# Nanobody recognition of a SWIM-type domain

The target was a SWIM-type domain-containing protein from Pyrodictiaceae.

Target sequence: MSVVEQLVKTAKRSTISAIRILNQDRILYMKLVSTNIVSAMVRGDSGSTYKVIVDIRRGCYYCTCPANIRGRLCKHVIAVIIALERRYGVVVRPKPPSSLASSE

Starting nanobody, numbered sequentially: QVQLVESGGGLVQAGGSLRLSCGASGTIDIIYEMGWYRQASGKQRELVASIDVFGRTDYADSVKGRFTISRDNAKNTVYLQMNSLKPEDTAVYYCKATLIEDYGLRDYWGQGTQVTVSS

Predicted complex (target, then binder):
């Protein structure tokens, strides 16, 4: 099952928004900064830019946008995850927004 | 250029507590990880505790349950709460920060702060 198919089941609105981000070419860059760490910059709807960090092996994520700061799996992270699969065949299984390992 | 400034070290009786702080300043994009290392006289520098941008922590076995690392991403600051201190915890404590830069990760170190635990 592709990561998009999984995300549509668990985060439909954010996944639809992430696909729009991809279709509008709003990932400004996406690059590997260490063995399993991807750094990306995504332009938001208002023109603001947000930094996205993903651990591709563990499925941890971080975004500077307000939604991710509140602990949500935001459309910017989802867009990067989808782009990783589509462009490089890299499958990331993001942890749930209230990750069991760090939700205590 | 990035500077790390440690504070909170000092002399304390065994069983006591100290709180270390390390603030990062300068041209900073995103700090991937911050942590504390220590070096006792005649020994190699060792990890004490670290915390990454995702909130994941790592602790040396010798400090688990006694030390707690925390991080304020907005202030680029890391804290180490050290409880139930032992003479064996005596060392120079160094702050380390690993920054995400345009093409990789880069490590920065503080100058260190002395912690002395007397029996």
């Amino acid at each position: 099952m592709s990561v998009v198919e999984q995300l549509v089941k668990t985060a439909k609105r954010s996944t639809i928004s992430a696909i729009r981000i991809l279709n509008q070419d709003r990932i400004l860059y996406m690059k590997l900064v260490s063995t399993n760490i991807v750094s990306a910059m995504v332009r938001g709807d208002s023109g603001s830019t947000y930094k996205v960090i993903v651990d591709i092996r563990r499925g941890c994520y971080y975004c500077t946008c307000p939604a991710n700061i509140r602990g949500r799996l935001c459309k910017h992270v989802i867009a990067v995850i989808i782009a990783l699969e589509r462009r490089y065949g890299v499958v990331v299984r993001p942890k749930p927004p209230s990750s069991l390992a760090s939700s205590e | 250029q990035v500077q790390l400034v440690e504070s909170g070290g000092g002399l304390v009786q065994a069983g006591g507590s100290l709180r270390l702080s390390c603030g990062a300043s300068g041209t900073i994009d995103i700090i991937y990880e911050m942590g504390w290392y220590r070096q006792a006289s005649g020994k190699q520098r060792e990890l004490v505790a670290s915390i990454d941008v995702f909130g994941r922590t790592d602790y040396a076995d010798s400090v688990k349950g006694r030390f707690t690392i925390s991080r304020d991403n907005a202030k680029n600051t890391v804290y180490l709460q050290m409880n139930s201190l032992k003479p064996e915890d005596t060392a120079v404590y160094y702050c380390k920060a690993t920054l995400i830069e345009d093409y990789g990760l880069r490590d920065y170190w503080g100058q260190g702060t002395q912690v002395t635990v007397s029996s």

All structures and binding outcomes were computed by a model rather than measured.

## The CDR loops on the target's strands

The first design mutated the binder from D to A at position 29 and F to N at position 54: predicted binding deteriorated sharply from the starting baseline. In CDR1, D29 had formed a salt bridge with target K51. In CDR2, F54 had rested against target I53, D55, C60, Y61 and Y62. The mutations removed a charge and a broad aromatic surface together, and no reliable pose emerged.

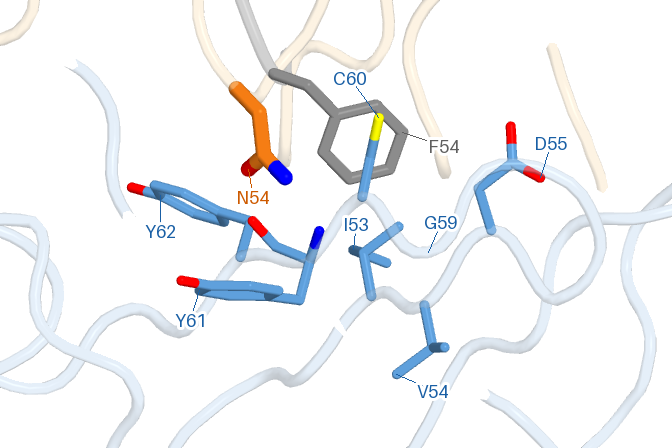
F to N at position 54 near target I53, D55 and C60 to Y62, with the old side chain gray, the new one orange and target residues blue. In every panel, a dashed line is a polar contact in that particular model; the text counts only contacts that most of the models share.

D to E at position 102 with G to Y at position 104 amounted to a neutral change in predicted binding. In CDR3, the longer E102 kept a hydrogen bond to the backbone of target K31 and added a salt bridge with that residue, which binder Y103 now also touched. Y104, like the glycine, only grazed target V33. The extra contacts brought no evident benefit, and the baseline stood.

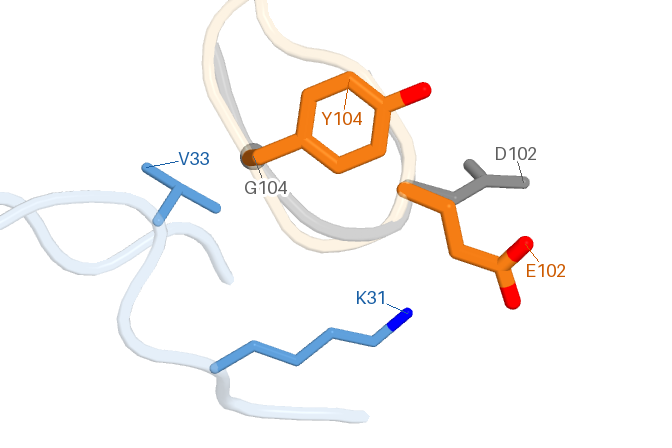
D to E at position 102 and G to Y at position 104, with target K31 and V33.

Carrying Y to R at position 32 and Y to M at position 103, the nanobody was predicted to bind more weakly than the baseline. Y32 had lain against target I37, whereas Y103 had no consistent partner. Arginine may have been a poor match for that hydrophobic neighbor, but the design had no trustworthy pose to show it.

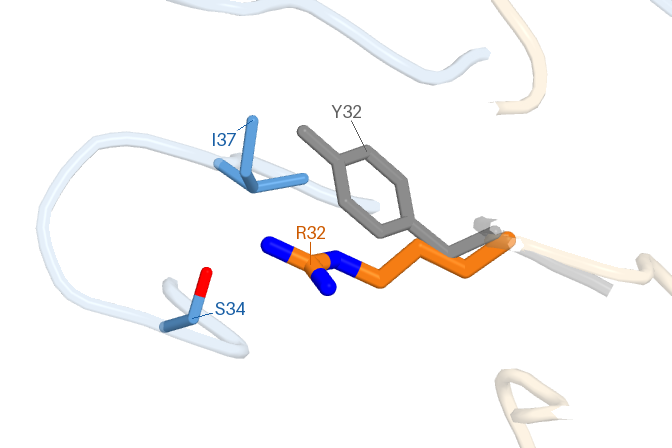
Y to R at position 32, with target S34 and I37.

Introducing D to N at position 29, F to N at position 54 and R to I at position 56 greatly decreased predicted affinity. The binder gave up the F54 ring and the charges that had paired D29 with target K51 and R56 with target D55. The model could not place it with confidence, and the three effects could not be separated.

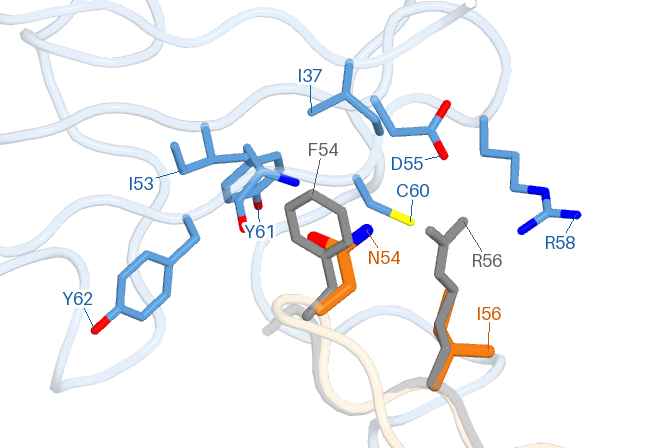
F to N at position 54 and R to I at position 56, laid onto the baseline pose, with target I53, D55, R58 and Y62.

## CDR2 and its neighboring contacts

When introduced together, D to N at position 52 and R to E at position 56 improved predicted binding. R56 had paired with target D55 and touched C60, but it also sat close to the positive charge of target R58. E56 formed a salt bridge with R58 instead, while N52 brushed that arginine where D52 had made no stable contact. Turning repulsion into attraction was the likely explanation, although neither mutation was tested alone. This design became the baseline.

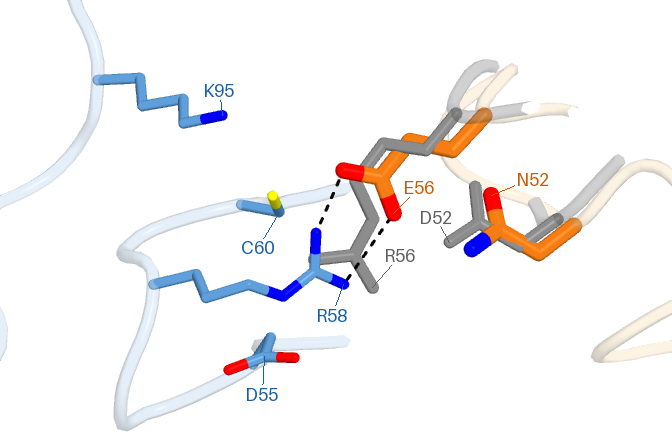
R to E at position 56 and D to N at position 52, with target D55, R58, C60 and K95.

With F to L at position 54 and D to W at position 102, the target was expected to be held far more weakly. D102 had only skimmed target K31 in this baseline, while F54 covered the patch from target I53 to Y62. No dependable pose was found. Leucine may have been too small to replace the ring, though the bulky tryptophan could also have interfered.

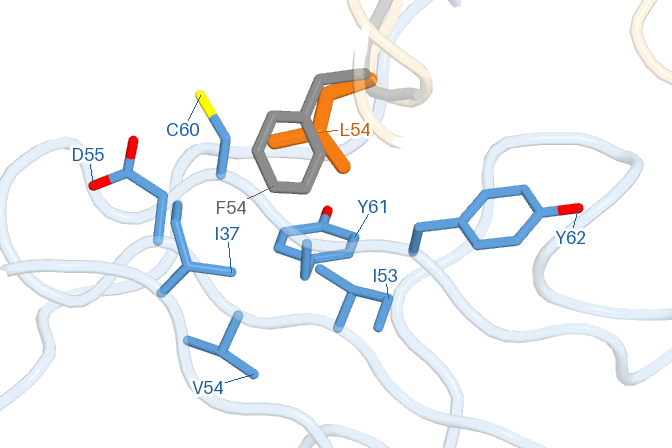
F to L at position 54, with target I37, I53, C60 and Y62.

Next came Y to R at position 32 and L to P at position 105: modelled binding fell steeply. The original side chains had met target I37 and S34, respectively, and the variant had no convincing pose. Proline restricts the backbone and lacks an amide hydrogen, so it may have distorted CDR3 on top of any cost from arginine.

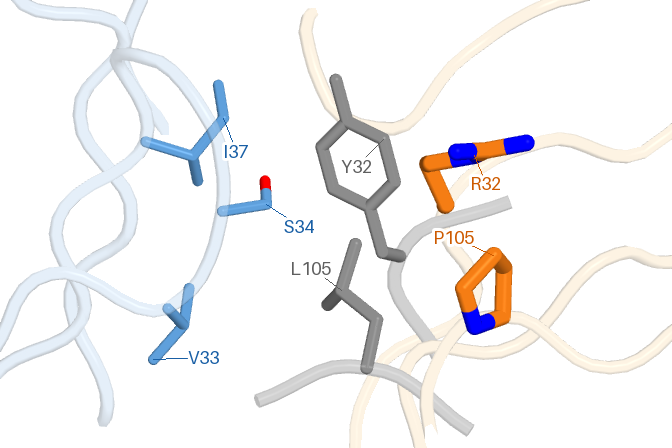
Y to R at position 32 and L to P at position 105, with target V33, S34 and I37.

The pairing of F to W at position 54 and L to F at position 105 was a major downgrade to predicted binding. W54 reached target I37 and hydrogen-bonded to the backbone of target Y61, but lost target I53 and Y62. Binder Y32 also lost its hold on I37, while F105 simply retained the contact with target S34. The larger ring at position 54 seemed to disturb more packing than its hydrogen bond repaid.

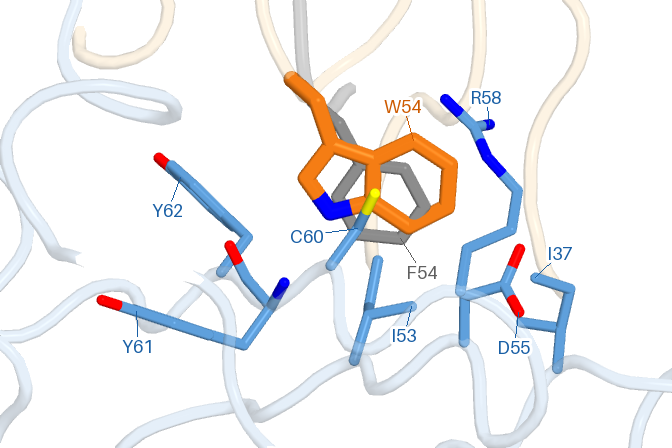
F to W at position 54, with target I37, I53, Y61 and Y62.

## The surface around target V33 and I53

Bearing I to M at position 100 and L to Y at position 105, the next design was a weaker binder in the model. M100 kept the isoleucine's contacts with target V33 and I53, and Y105 added a hydrogen bond to target S34. Target I37, however, now touched binder F54 instead of Y32. That shift may have mattered, but the contacts did not clearly explain the decline.

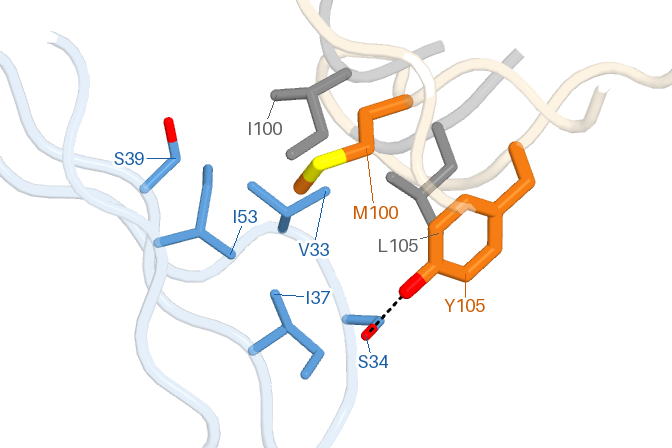
I to M at position 100 and L to Y at position 105, with target V33, S34, I37 and I53.

Introducing Y to V at position 32, E to D at position 56 and G to W at position 104 lowered computed affinity drastically. Valine offered less surface to target I37, aspartate had less reach toward target R58, and tryptophan put bulk where glycine had scarcely met target V33. With the pose unresolved, any of these could have contributed.

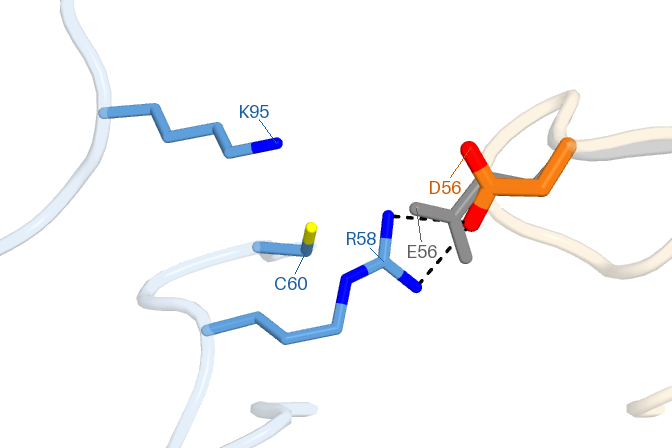
E to D at position 56, with target R58, C60 and K95.

Combined in one design, I to Q at position 30 and Y to F at position 103 strengthened predicted binding. Q30 lay against target K51 and I53 just as the isoleucine had, and F103, like the tyrosine, had no lasting target contact. These contacts left the gain unexplained. Both mutations were carried into the new baseline.

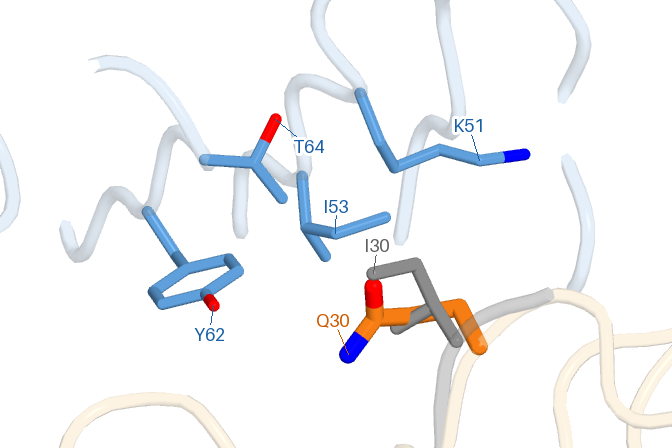
I to Q at position 30, with target K51, I53 and Y62.

Were V to I at position 53 and I to S at position 100 adopted, the predicted grip on the target would be much looser. Binder V53 had packed against target Y62, and I100 against target V33 and I53. The design yielded no credible pose. It might have crowded the first site, left a gap at the second, or both.

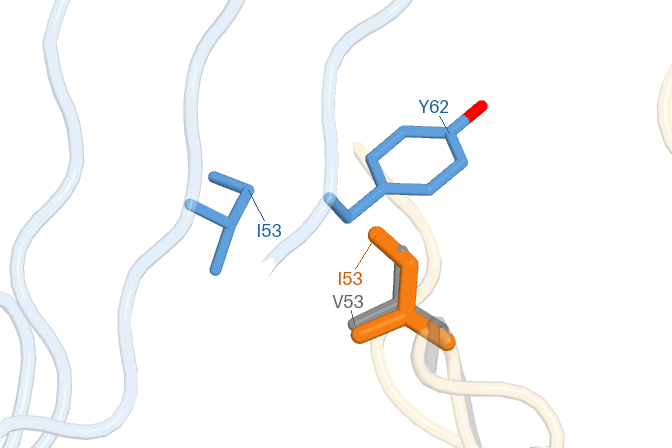
V to I at binder position 53, with target I53 and Y62.

## The basic residues and the aromatic patch

Another design combined E to W at position 56, D to Q at position 102 and G to L at position 104: predicted binding declined. In the current baseline, E56 formed salt bridges with target R58 and K95, and D102 held target K31 through a salt bridge and a hydrogen bond to its backbone. W56 merely leaned on target R58 and C60, while Q102 and L104 hardly reached target V33. Added bulk apparently did not replace the lost charge pairs.

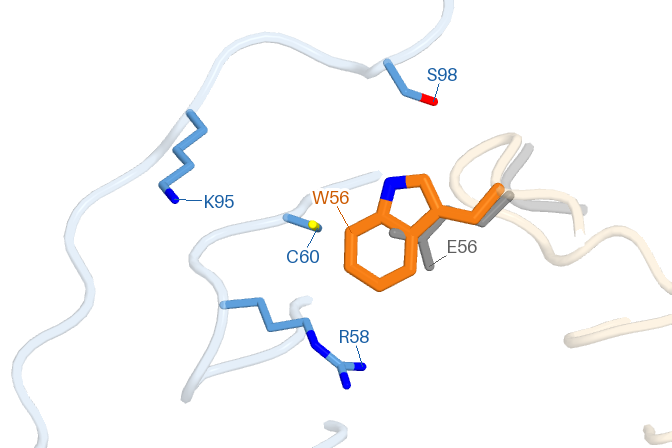
E to W at position 56, with target R58, C60 and K95.

Together, D to E at position 29, F to W at position 54 and I to N at position 100 counted as a severe predicted setback. E29 preserved the charge that had paired with target K51 but lengthened its carrier, and N100 put a polar group where isoleucine had met target V33 and I53. No pose was well supported. The result echoed the earlier W54 design without isolating that residue.

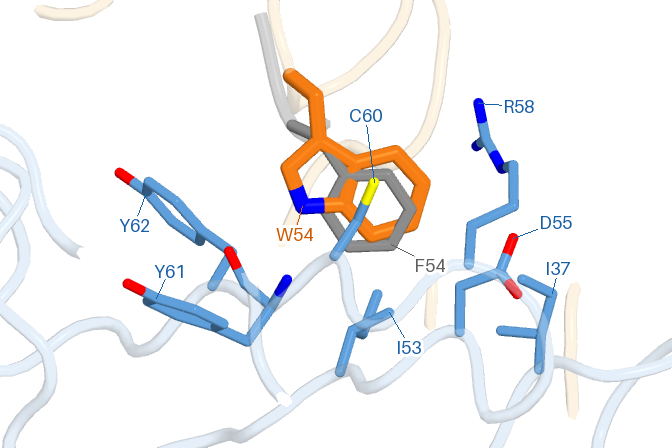
F to W at position 54, with target I37, I53, C60 and Y62.

With I to L at position 100 and G to Y at position 104, the nanobody was expected to be a weaker binder. L100 kept target V33 but traded target I53 for S39 and K51, and binder Q30 lost K51. Binder V53 gained target I53 and binder F103 gained target Y29, while Y104 stayed marginal. Since Y104 had been tolerated in an earlier design, rearranged packing around leucine was the more plausible cause.

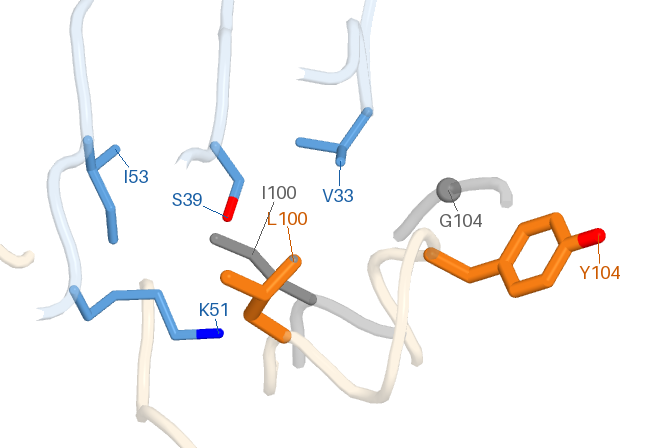
I to L at position 100 and G to Y at position 104, with target V33, S39, K51 and I53.

Introducing F to Y at position 54 and E to V at position 101 markedly reduced predicted affinity. The binder moved to a different pose, with Y54 against target L22 and R86. V101 lightly touched target K12, whereas E101 had lacked a regular partner. The original phenylalanine site may have had no room for a hydroxyl, although the lost charge could also have played a part.

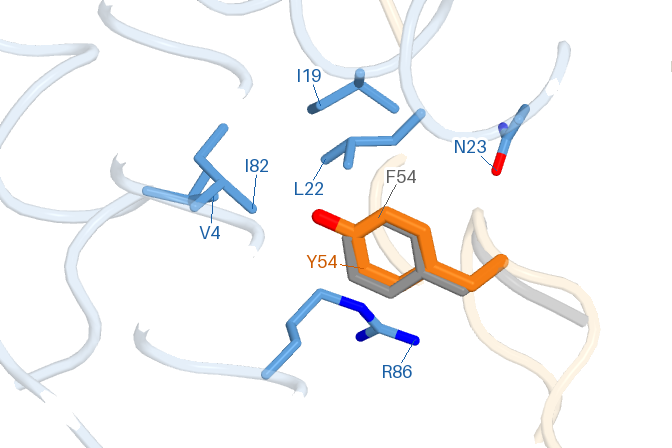
F to Y at position 54, with the old binder laid onto the new pose beside target L22 and R86.

## Position 30 and the surrounding loops

When made together, Q to I at position 30 and E to H at position 56 strongly impaired modelled binding. The restored I30 touched target K51 and I53 as glutamine had. H56 contacted only target C60, forfeiting the salt bridges to R58 and K95. Losing that acid probably mattered most, since an earlier baseline had accommodated I30.

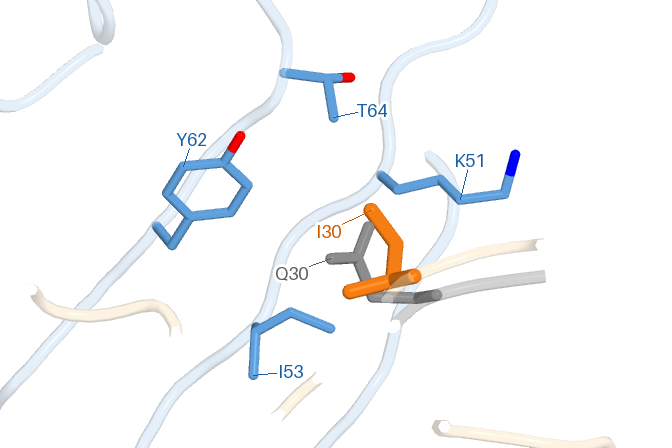
Q to I at position 30, with target K51, I53 and Y62.

With Q to F at position 30, I to S at position 100 and G to S at position 104, the target was predicted to be held more tightly. F30 left target K51 and spread over V33, S39 and I53, while both serines only grazed V33. Binder D29 gained a hydrogen bond to target S39, F103 settled against target Y29, and L105 formed a backbone-to-backbone hydrogen bond with target V33. The new ring appeared to take over the surface vacated by I100, which could explain why S100 had fared differently alongside Q30. All three mutations were kept.

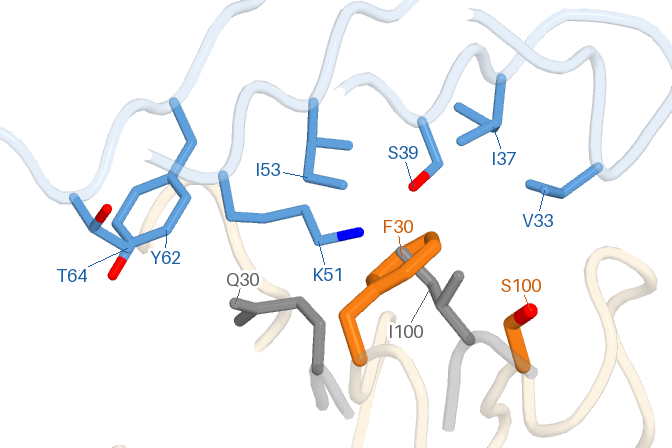
Q to F at position 30 and I to S at position 100, with target V33, S39, K51 and I53.

## What the target wants from a binder

That design was the best overall, with a confidently modelled interface and predicted binding far stronger than at the start. It differed from the original in F30, N52, E56, S100, F103 and S104.

Final sequence: QVQLVESGGGLVQAGGSLRLSCGASGTIDFIYEMGWYRQASGKQRELVASINVFGETDYADSVKGRFTISRDNAKNTVYLQMNSLKPEDTAVYYCKATLSEDFSLRDYWGQGTQVTVSS

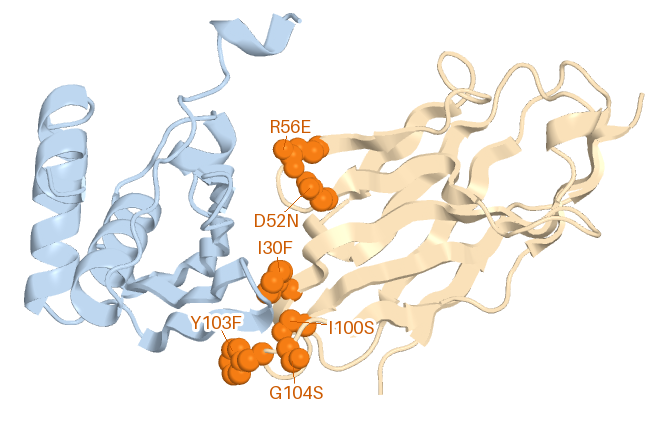
The final complex, with the target pale blue, the binder pale orange and side chains that differ from the start as orange spheres.

The predictions favored phenylalanine at binder position 54, covering target I53, D55 and C60 to Y62, with V53 beside it on target Y62. They also favored hydrophobic cover for target V33 and I53, best supplied by F30 combined with a small residue at position 100. Acidic side chains suited the basic surroundings, with E56 facing target R58 and K95, and D29 facing target K51. Binder Y32 on target I37, F103 on target Y29 and K31, and L105 along target V33 and S34 completed the interface.

The predictions argued against replacing F54, even with another aromatic, and against losing or shortening the acid at position 56. Designs that replaced D29, Y32 or L105 also ranked lower. Because every design changed several residues, these preferences were inferred from combinations, and an added hydrogen bond or salt bridge did not by itself ensure better predicted binding.